The binder covered a stretch of a conserved protein from Tepidicaulis made up of an exposed strand edge, a short helix and the loops around them. This 73-residue minibinder set its fourth strand alongside the target's strand and its helix against the neighbouring loop and helix. Nothing here was measured: all structures and effects were predicted.

Target sequence: MRAPVLLIRLRPWQDVEWERARATLEAAHPDTPFWLLSAGQPLPSWAGAFFHEIWQDGAPRGPGRWLSLMRRLSWGGFAVIYDGEGPEDGAAQIKLWRFLVRPAPEWRVLRL

Starting binder sequence: RRRRLRPLPGVESAEVGEDDGVLSLRIRFRDGSRFRAYWFFDPDDREMRDAIQREIERIYEAAAAAFLARAAA

Predicted structure:
Amino acid sequence: MRAPVLLIRLRPWQDVEWERARATLEAAHPDTPFWLLSAGQPLPSWAGAFFHEIWQDGAPRGPGRWLSLMRRLSWGGFAVIYDGEGPEDGAAQIKLWRFLVRPAPEWRVLRL
Amino acid sequence: RRRRLRPLPGVESAEVGEDDGVLSLRIRFRDGSRFRAYWFFDPDDREMRDAIQREIERIYEAAAAAFLARAAA
Repeated sequence: MRAPVLLIRLRPWQDVEWERARATLEAAHPDTPFWLLSAGQPLPSWAGAFFHEIWQDGAPRGPGRWLSLMRRLSWGGFAVIYDGEGPEDGAAQIKLWRFLVRPAPEWRVLRL
Repeated sequence: RRRRLRPLPGVESAEVGEDDGVLSLRIRFRDGSRFRAYWFFDPDDREMRDAIQREIERIYEAAAAAFLARAAA
């Protein structure tokens, strides 16, 4: 199986943002399994057809859950991780995650 | 602990598992493909648990419908 690509969604997205995200992932990574890390917001109806695996754990409560997420991100074998955050409000959290996740996959910002 | 979901067209099997603050949905479609999703919650938060159960049912029904639409194309 090809190494998966992870999409991170830590805020609600509008339909156009979802369409841009899907189009970007499909264009850049044909025949690649996609995973979603989401912060508990409702999932779009098509999520089960597009994603191979979904983790609704992007806002973990407590340090144990937080460390478990960092471990899963590190061991997930992702080829690329996409951050769908805007530049203004999620940047510090994602910078910390990039520092802690090892081995370091390629990280990309998904402009939505 | 696990429970099976009612069969839907296009689905070979589907189950919901619950273990210590994690609810999971696992679907095997008739073509052998699989879908997995995991929700993490406070085990003492019954309202959140119930909301997740409702989302699981919605996602299961939508995933089966999307599989059939894809297979028909």

Every swap was made in the binder, and each variant was built on the running best and compared with it.

The first variant was F35Y, in the fourth strand, where the phenylalanine lay against target G48, F51, H52 and I54. It was predicted to bind far less strongly than the running best and was dropped. No reliable binding pose emerged. Possibly the added hydroxyl, fixed at the tip of a rigid ring, had neither room nor a partner there.

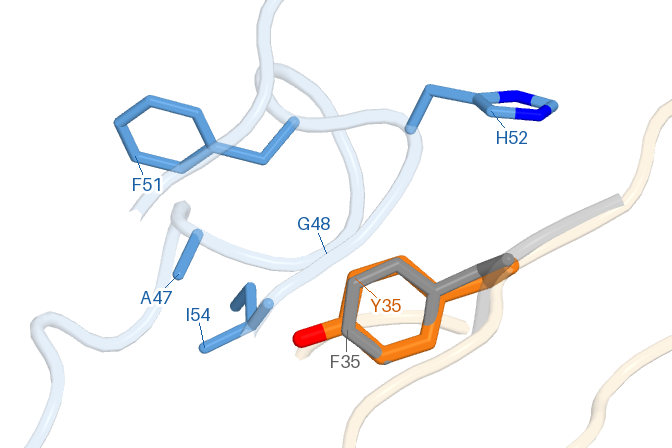
F35Y overlaid on the earlier pose near target G48, F51, H52 and I54, with the old side chain gray, the new one orange and target residues blue. Dashes in these pictures mark polar contacts in a single prediction; the text follows the consensus of the predictions, so the two can differ.

A63V changed a helix alanine that rested on target G48. With this swap, predicted recognition of the target deteriorated sharply, and the alanine stayed. The complex could not be modelled with confidence. Glycine lets a partner helix come very close, and a branched valine probably prevented that approach.

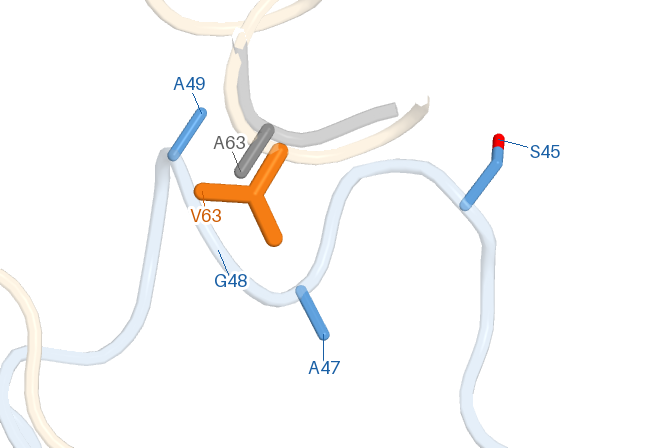
A63V overlaid on the earlier pose beside target S45, A47, G48 and A49.

R58V replaced a helix arginine that hydrogen-bonded to the backbone of target L43. It left the binder's predicted hold tighter and became the running best. The valine sat against target S45, and binder A37 gained contact with target I54. A compact side chain may have let the surfaces settle together better than the long, flexible arginine had.

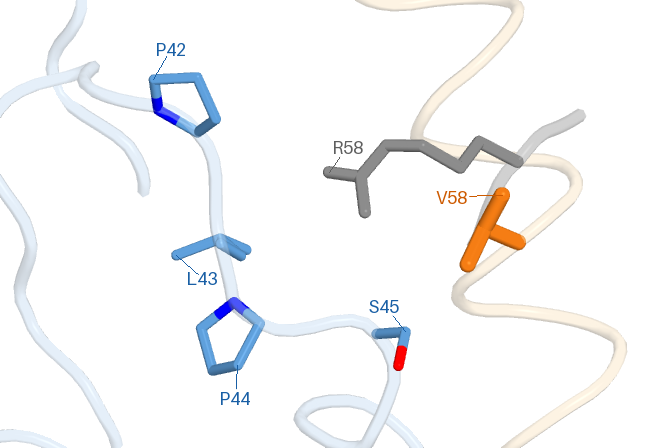
R58V beside target P42, L43, P44 and S45.

R1H altered the binder's first residue, which had no lasting contact with the target. The computed verdict was a gain, and the swap was kept. The histidine made no steady contact either, and binder A37 lost its packing on target I54, so the contacts did not explain the result.

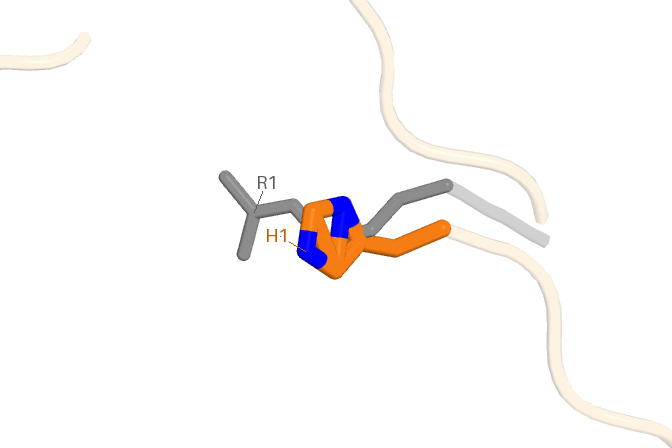
R1H, with no target residue near enough to draw.

R49H exchanged a helix arginine that did not engage the target. Predicted affinity stayed about level with the running best, and the swap was not adopted. The histidine also remained free of the target.

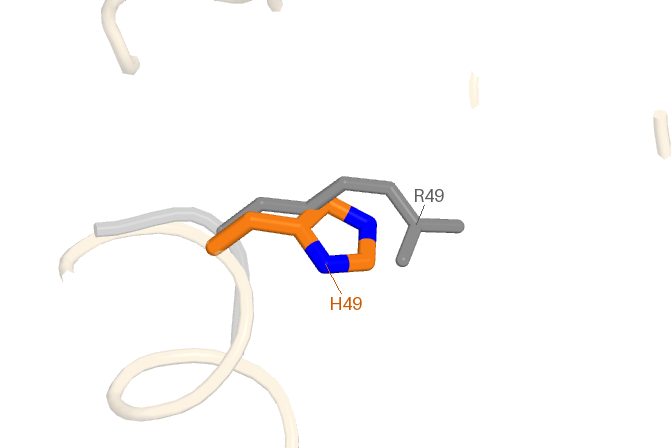
R49H, with no target residue close enough to show.

R34Y, A37R and Y38W came together in the fourth strand. Binder R34 and A37 only grazed target H52 and I54, respectively, while Y38 formed backbone hydrogen bonds with target I54 and Q56 and leaned on W55. The variant was predicted to bind far more weakly and was discarded. It had no dependable pose. Extra bulk may have disrupted the strand pairing, but no single swap could be blamed.

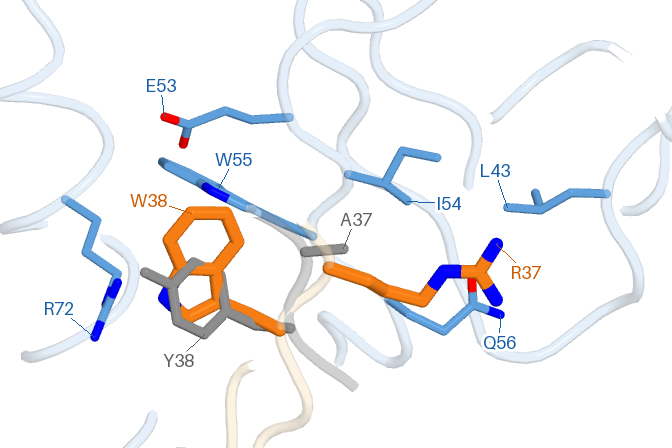
Y38W and A37R near target L43, E53, I54, W55, Q56 and R72.

I27V shortened a third-strand residue with no steady target contact. Recognition was expected to continue about unaltered, and the running best stood. The valine likewise stayed off the interface, where one methyl group apparently mattered little.

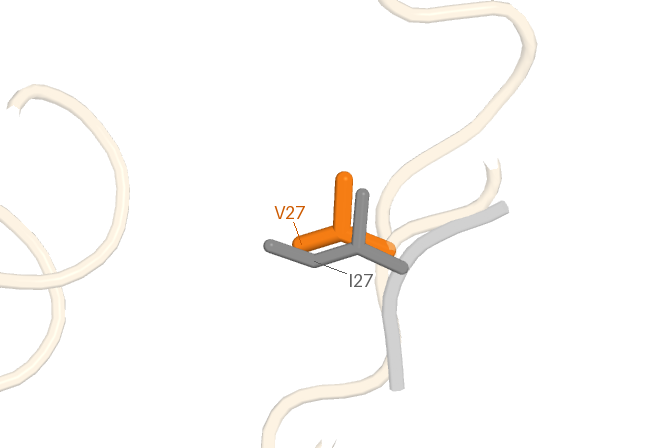
I27V, with no target residue within drawing range.

The next variant combined F41Y, E55A and I59M. Binder F41, in a loop, brushed target A59 and R65. In the binder's helix, E55 lay on target L43 and hydrogen-bonded to its backbone, and I59 touched target L43 and A47. The swaps left the predicted hold far looser and were rejected. No trustworthy pose was found. Alanine could not supply the glutamate's hydrogen bond, a plausible cause, though the other swaps may have contributed.

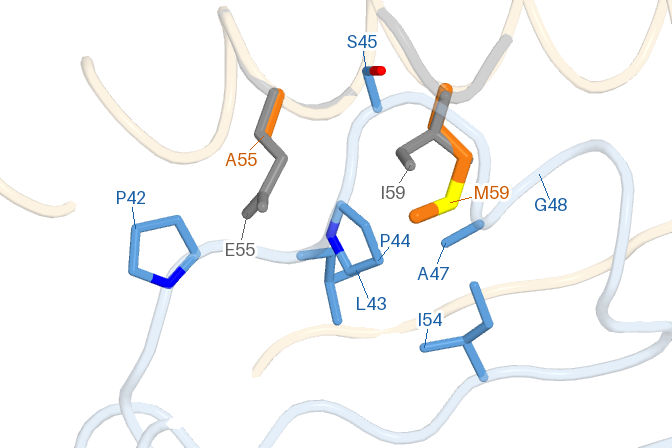
I59M and E55A overlaid on the earlier pose near target L43, A47 and I54.

G17D placed an acid in the second strand, where the glycine had no regular contact with the target. The computed verdict was roughly neutral, and the swap was set aside. The aspartate found no target partner, which probably explained the indifference.

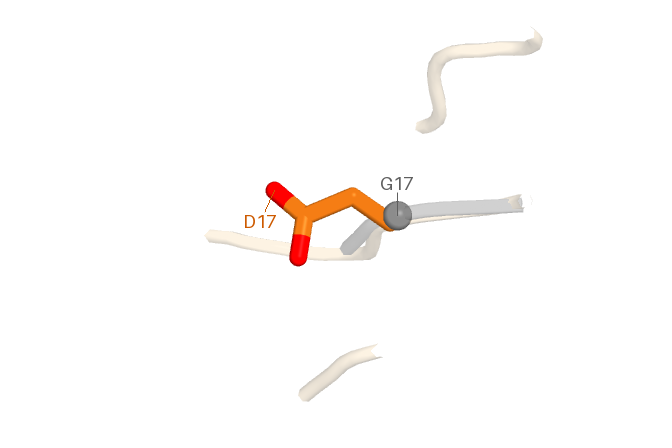
G17D, with no target residue nearby to display.

R36F, A37K and I59M were tried together. Binder R36 rested on target E53 and paired its backbone with I54, but sat near the like charge of target R72. Binder A37 skimmed target I54, and binder I59 lay on target L43 and A47. Predicted affinity fell steeply, and the variant was dropped. Its pose was too uncertain to read. Losing the positive charge beside target E53 or crowding binder position 37 could each have hurt, and I59M was again not isolated.

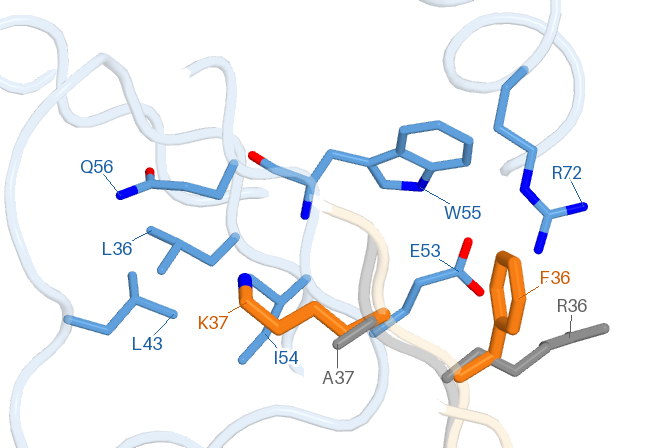
R36F and A37K overlaid on the earlier pose near target L43, E53, I54 and R72.

E55D shortened the helix glutamate that touched target L43 and bonded to its backbone. This variant was predicted to bind much less strongly, so the glutamate remained. The aspartate made no steady contact, and binder I59 also came away from target L43. With the charge unchanged, the likely problem was reach: one methylene fewer left the carboxylate short of the backbone.

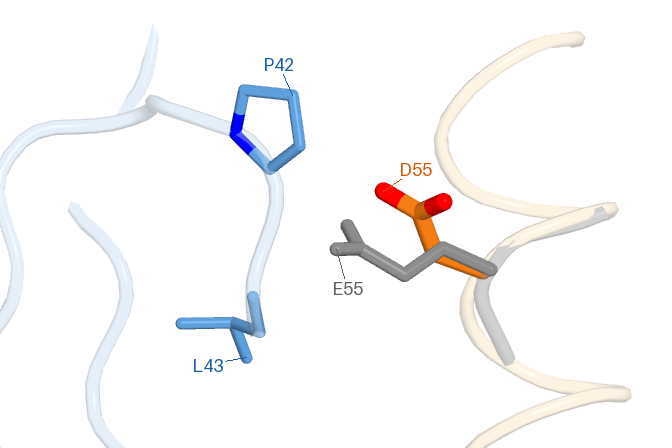
E55D beside target P42 and L43.

F35K put lysine in place of the ring that lay on target G48, F51, H52 and I54. Predicted recognition remained about the same, and the swap was not carried forward. The lysine hydrogen-bonded to the backbone of target G48, A49 and F51 and lay along H52, while binder I59 lost contact with target L43. Unlike the rigid tyrosine, lysine could presumably bend to reach the carbonyls at the end of the target's short helix, offsetting the lost packing.

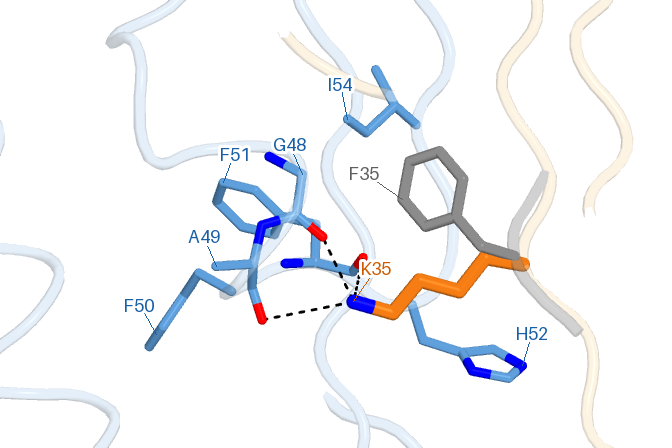
F35K among target G48, A49, F50, F51, H52 and I54.

A37F enlarged the strand alanine that only just reached target I54. It left the modelled hold far looser and was discarded. No convincing pose was obtained. The ring probably did not fit between the partners, in keeping with the two earlier variants that carried a large residue here.

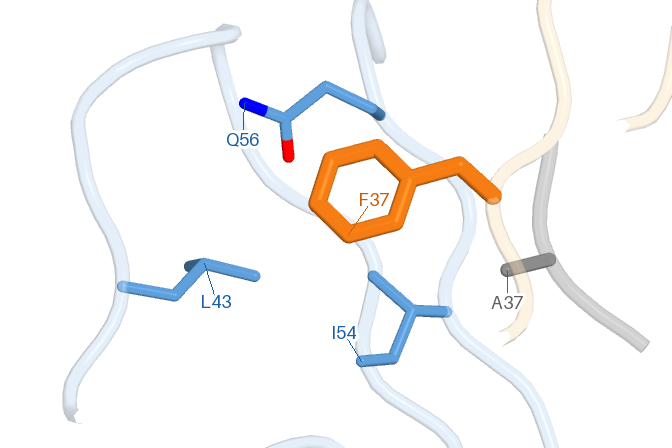
A37F near target L43, I54 and Q56.

I27V, M48K and R49H formed the next variant. Of the old residues, only M48 in the binder's helix touched the target, at A59. The computed verdict was a gain, and all three swaps entered the running best. Binder K48 hydrogen-bonded to the backbone of target G40, while V27 and H49 stayed off the interface. Binder R36 was no longer close to target R72, and binder F40 lost its packing on target W55 and a backbone bond to target G58. Since I27V and R49H had each been about neutral, the lysine was a plausible contributor, but it was never tested alone.

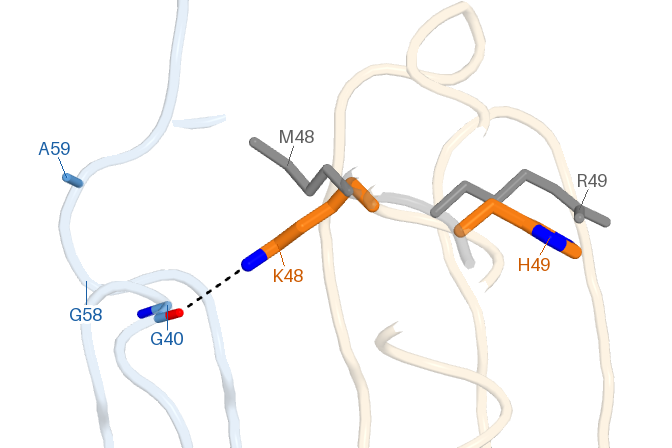
M48K and R49H, shown with target G40, G58 and A59.

D42K reversed the charge of a loop aspartate that formed a salt bridge with target R61. Predicted affinity diminished, and the aspartate was retained. The lysine made only glancing contact with target A59 and R61. Binder F40 regained target W55, but binder R36 was again near target R72. Trading an attraction for a like-charge pairing probably accounted for the loss.

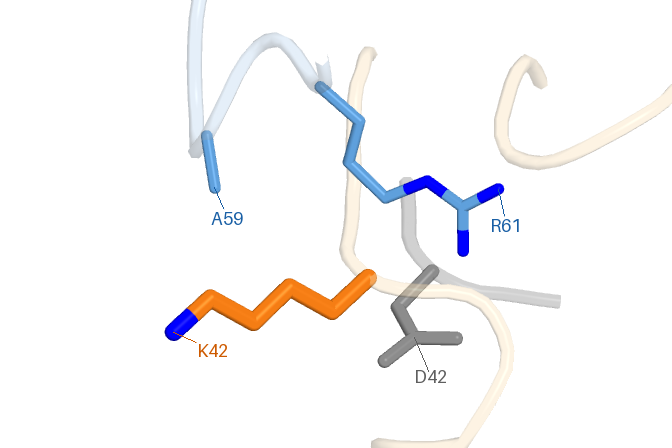
D42K beside target A59 and R61.

Y38R, W39S and F41Y changed the fourth strand and the following loop. Binder Y38 paired with target I54 and Q56 and leaned on W55, binder W39 covered target L43 and Q56, and binder F41 grazed target R65. The variant was predicted to bind far less strongly and was rejected. The arginine kept the tyrosine's contacts and added a salt bridge to target D57, but lay near the positive target R72. The serine touched only Q56, and Y41 had no steady contact. Binder R36 lost its backbone bond to target H52, and binder I59 shifted from target A47 toward I54. Lost aromatic packing and charge repulsion may have outweighed the new bridge, though the swaps could not be separated.

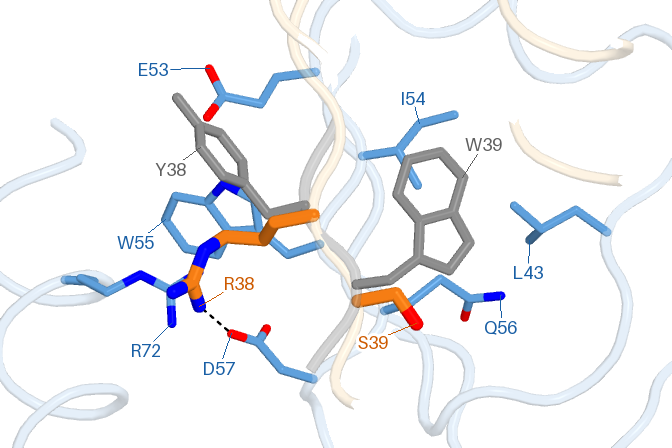
Y38R and W39S near target L43, I54, W55, Q56, D57 and R72.

The best design overall carried R1H, I27V, M48K, R49H and R58V. It was predicted to bind far better than the starting design, with a confidently modelled interface.

Final binder sequence: HRRRLRPLPGVESAEVGEDDGVLSLRVRFRDGSRFRAYWFFDPDDREKHDAIQREIEVIYEAAAAAFLARAAA

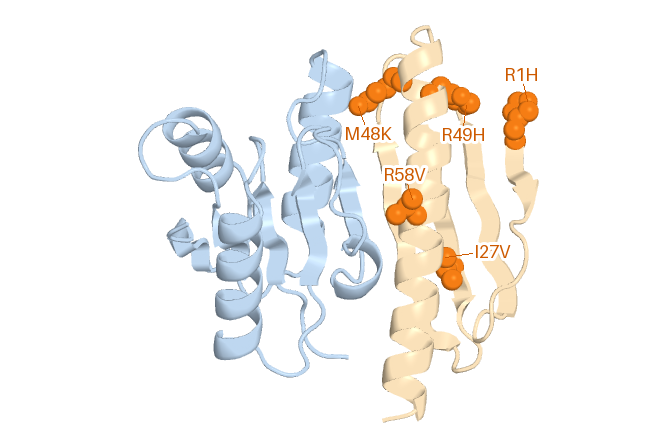
The final complex, with the target pale blue, the binder pale orange and side chains that differ from the start as orange spheres.

For this target, the predictions favored a paired strand, with binder R36, Y38 and F40 bonding through their backbones to target H52, I54 and Q56. The best design held an arginine at binder position 36 opposite target E53, and aromatics at 38 to 40 covering target W55, L43 and R65. Binder position 35 accepted phenylalanine or lysine but not tyrosine, and position 42 did better with an acid facing target R61.

Along the binder's helix, the predictions favored a full-length glutamate at 55 reaching the backbone of target L43, and a compact valine at 58 against target S45. Isoleucine at 59 and lysine at 48 belonged to the best design, though neither position was tested alone. The clearest things to avoid were a shorter side chain at binder position 55, a positive charge at 42, and added bulk at 37 or 63, where alanine sat close to target I54 and G48, respectively.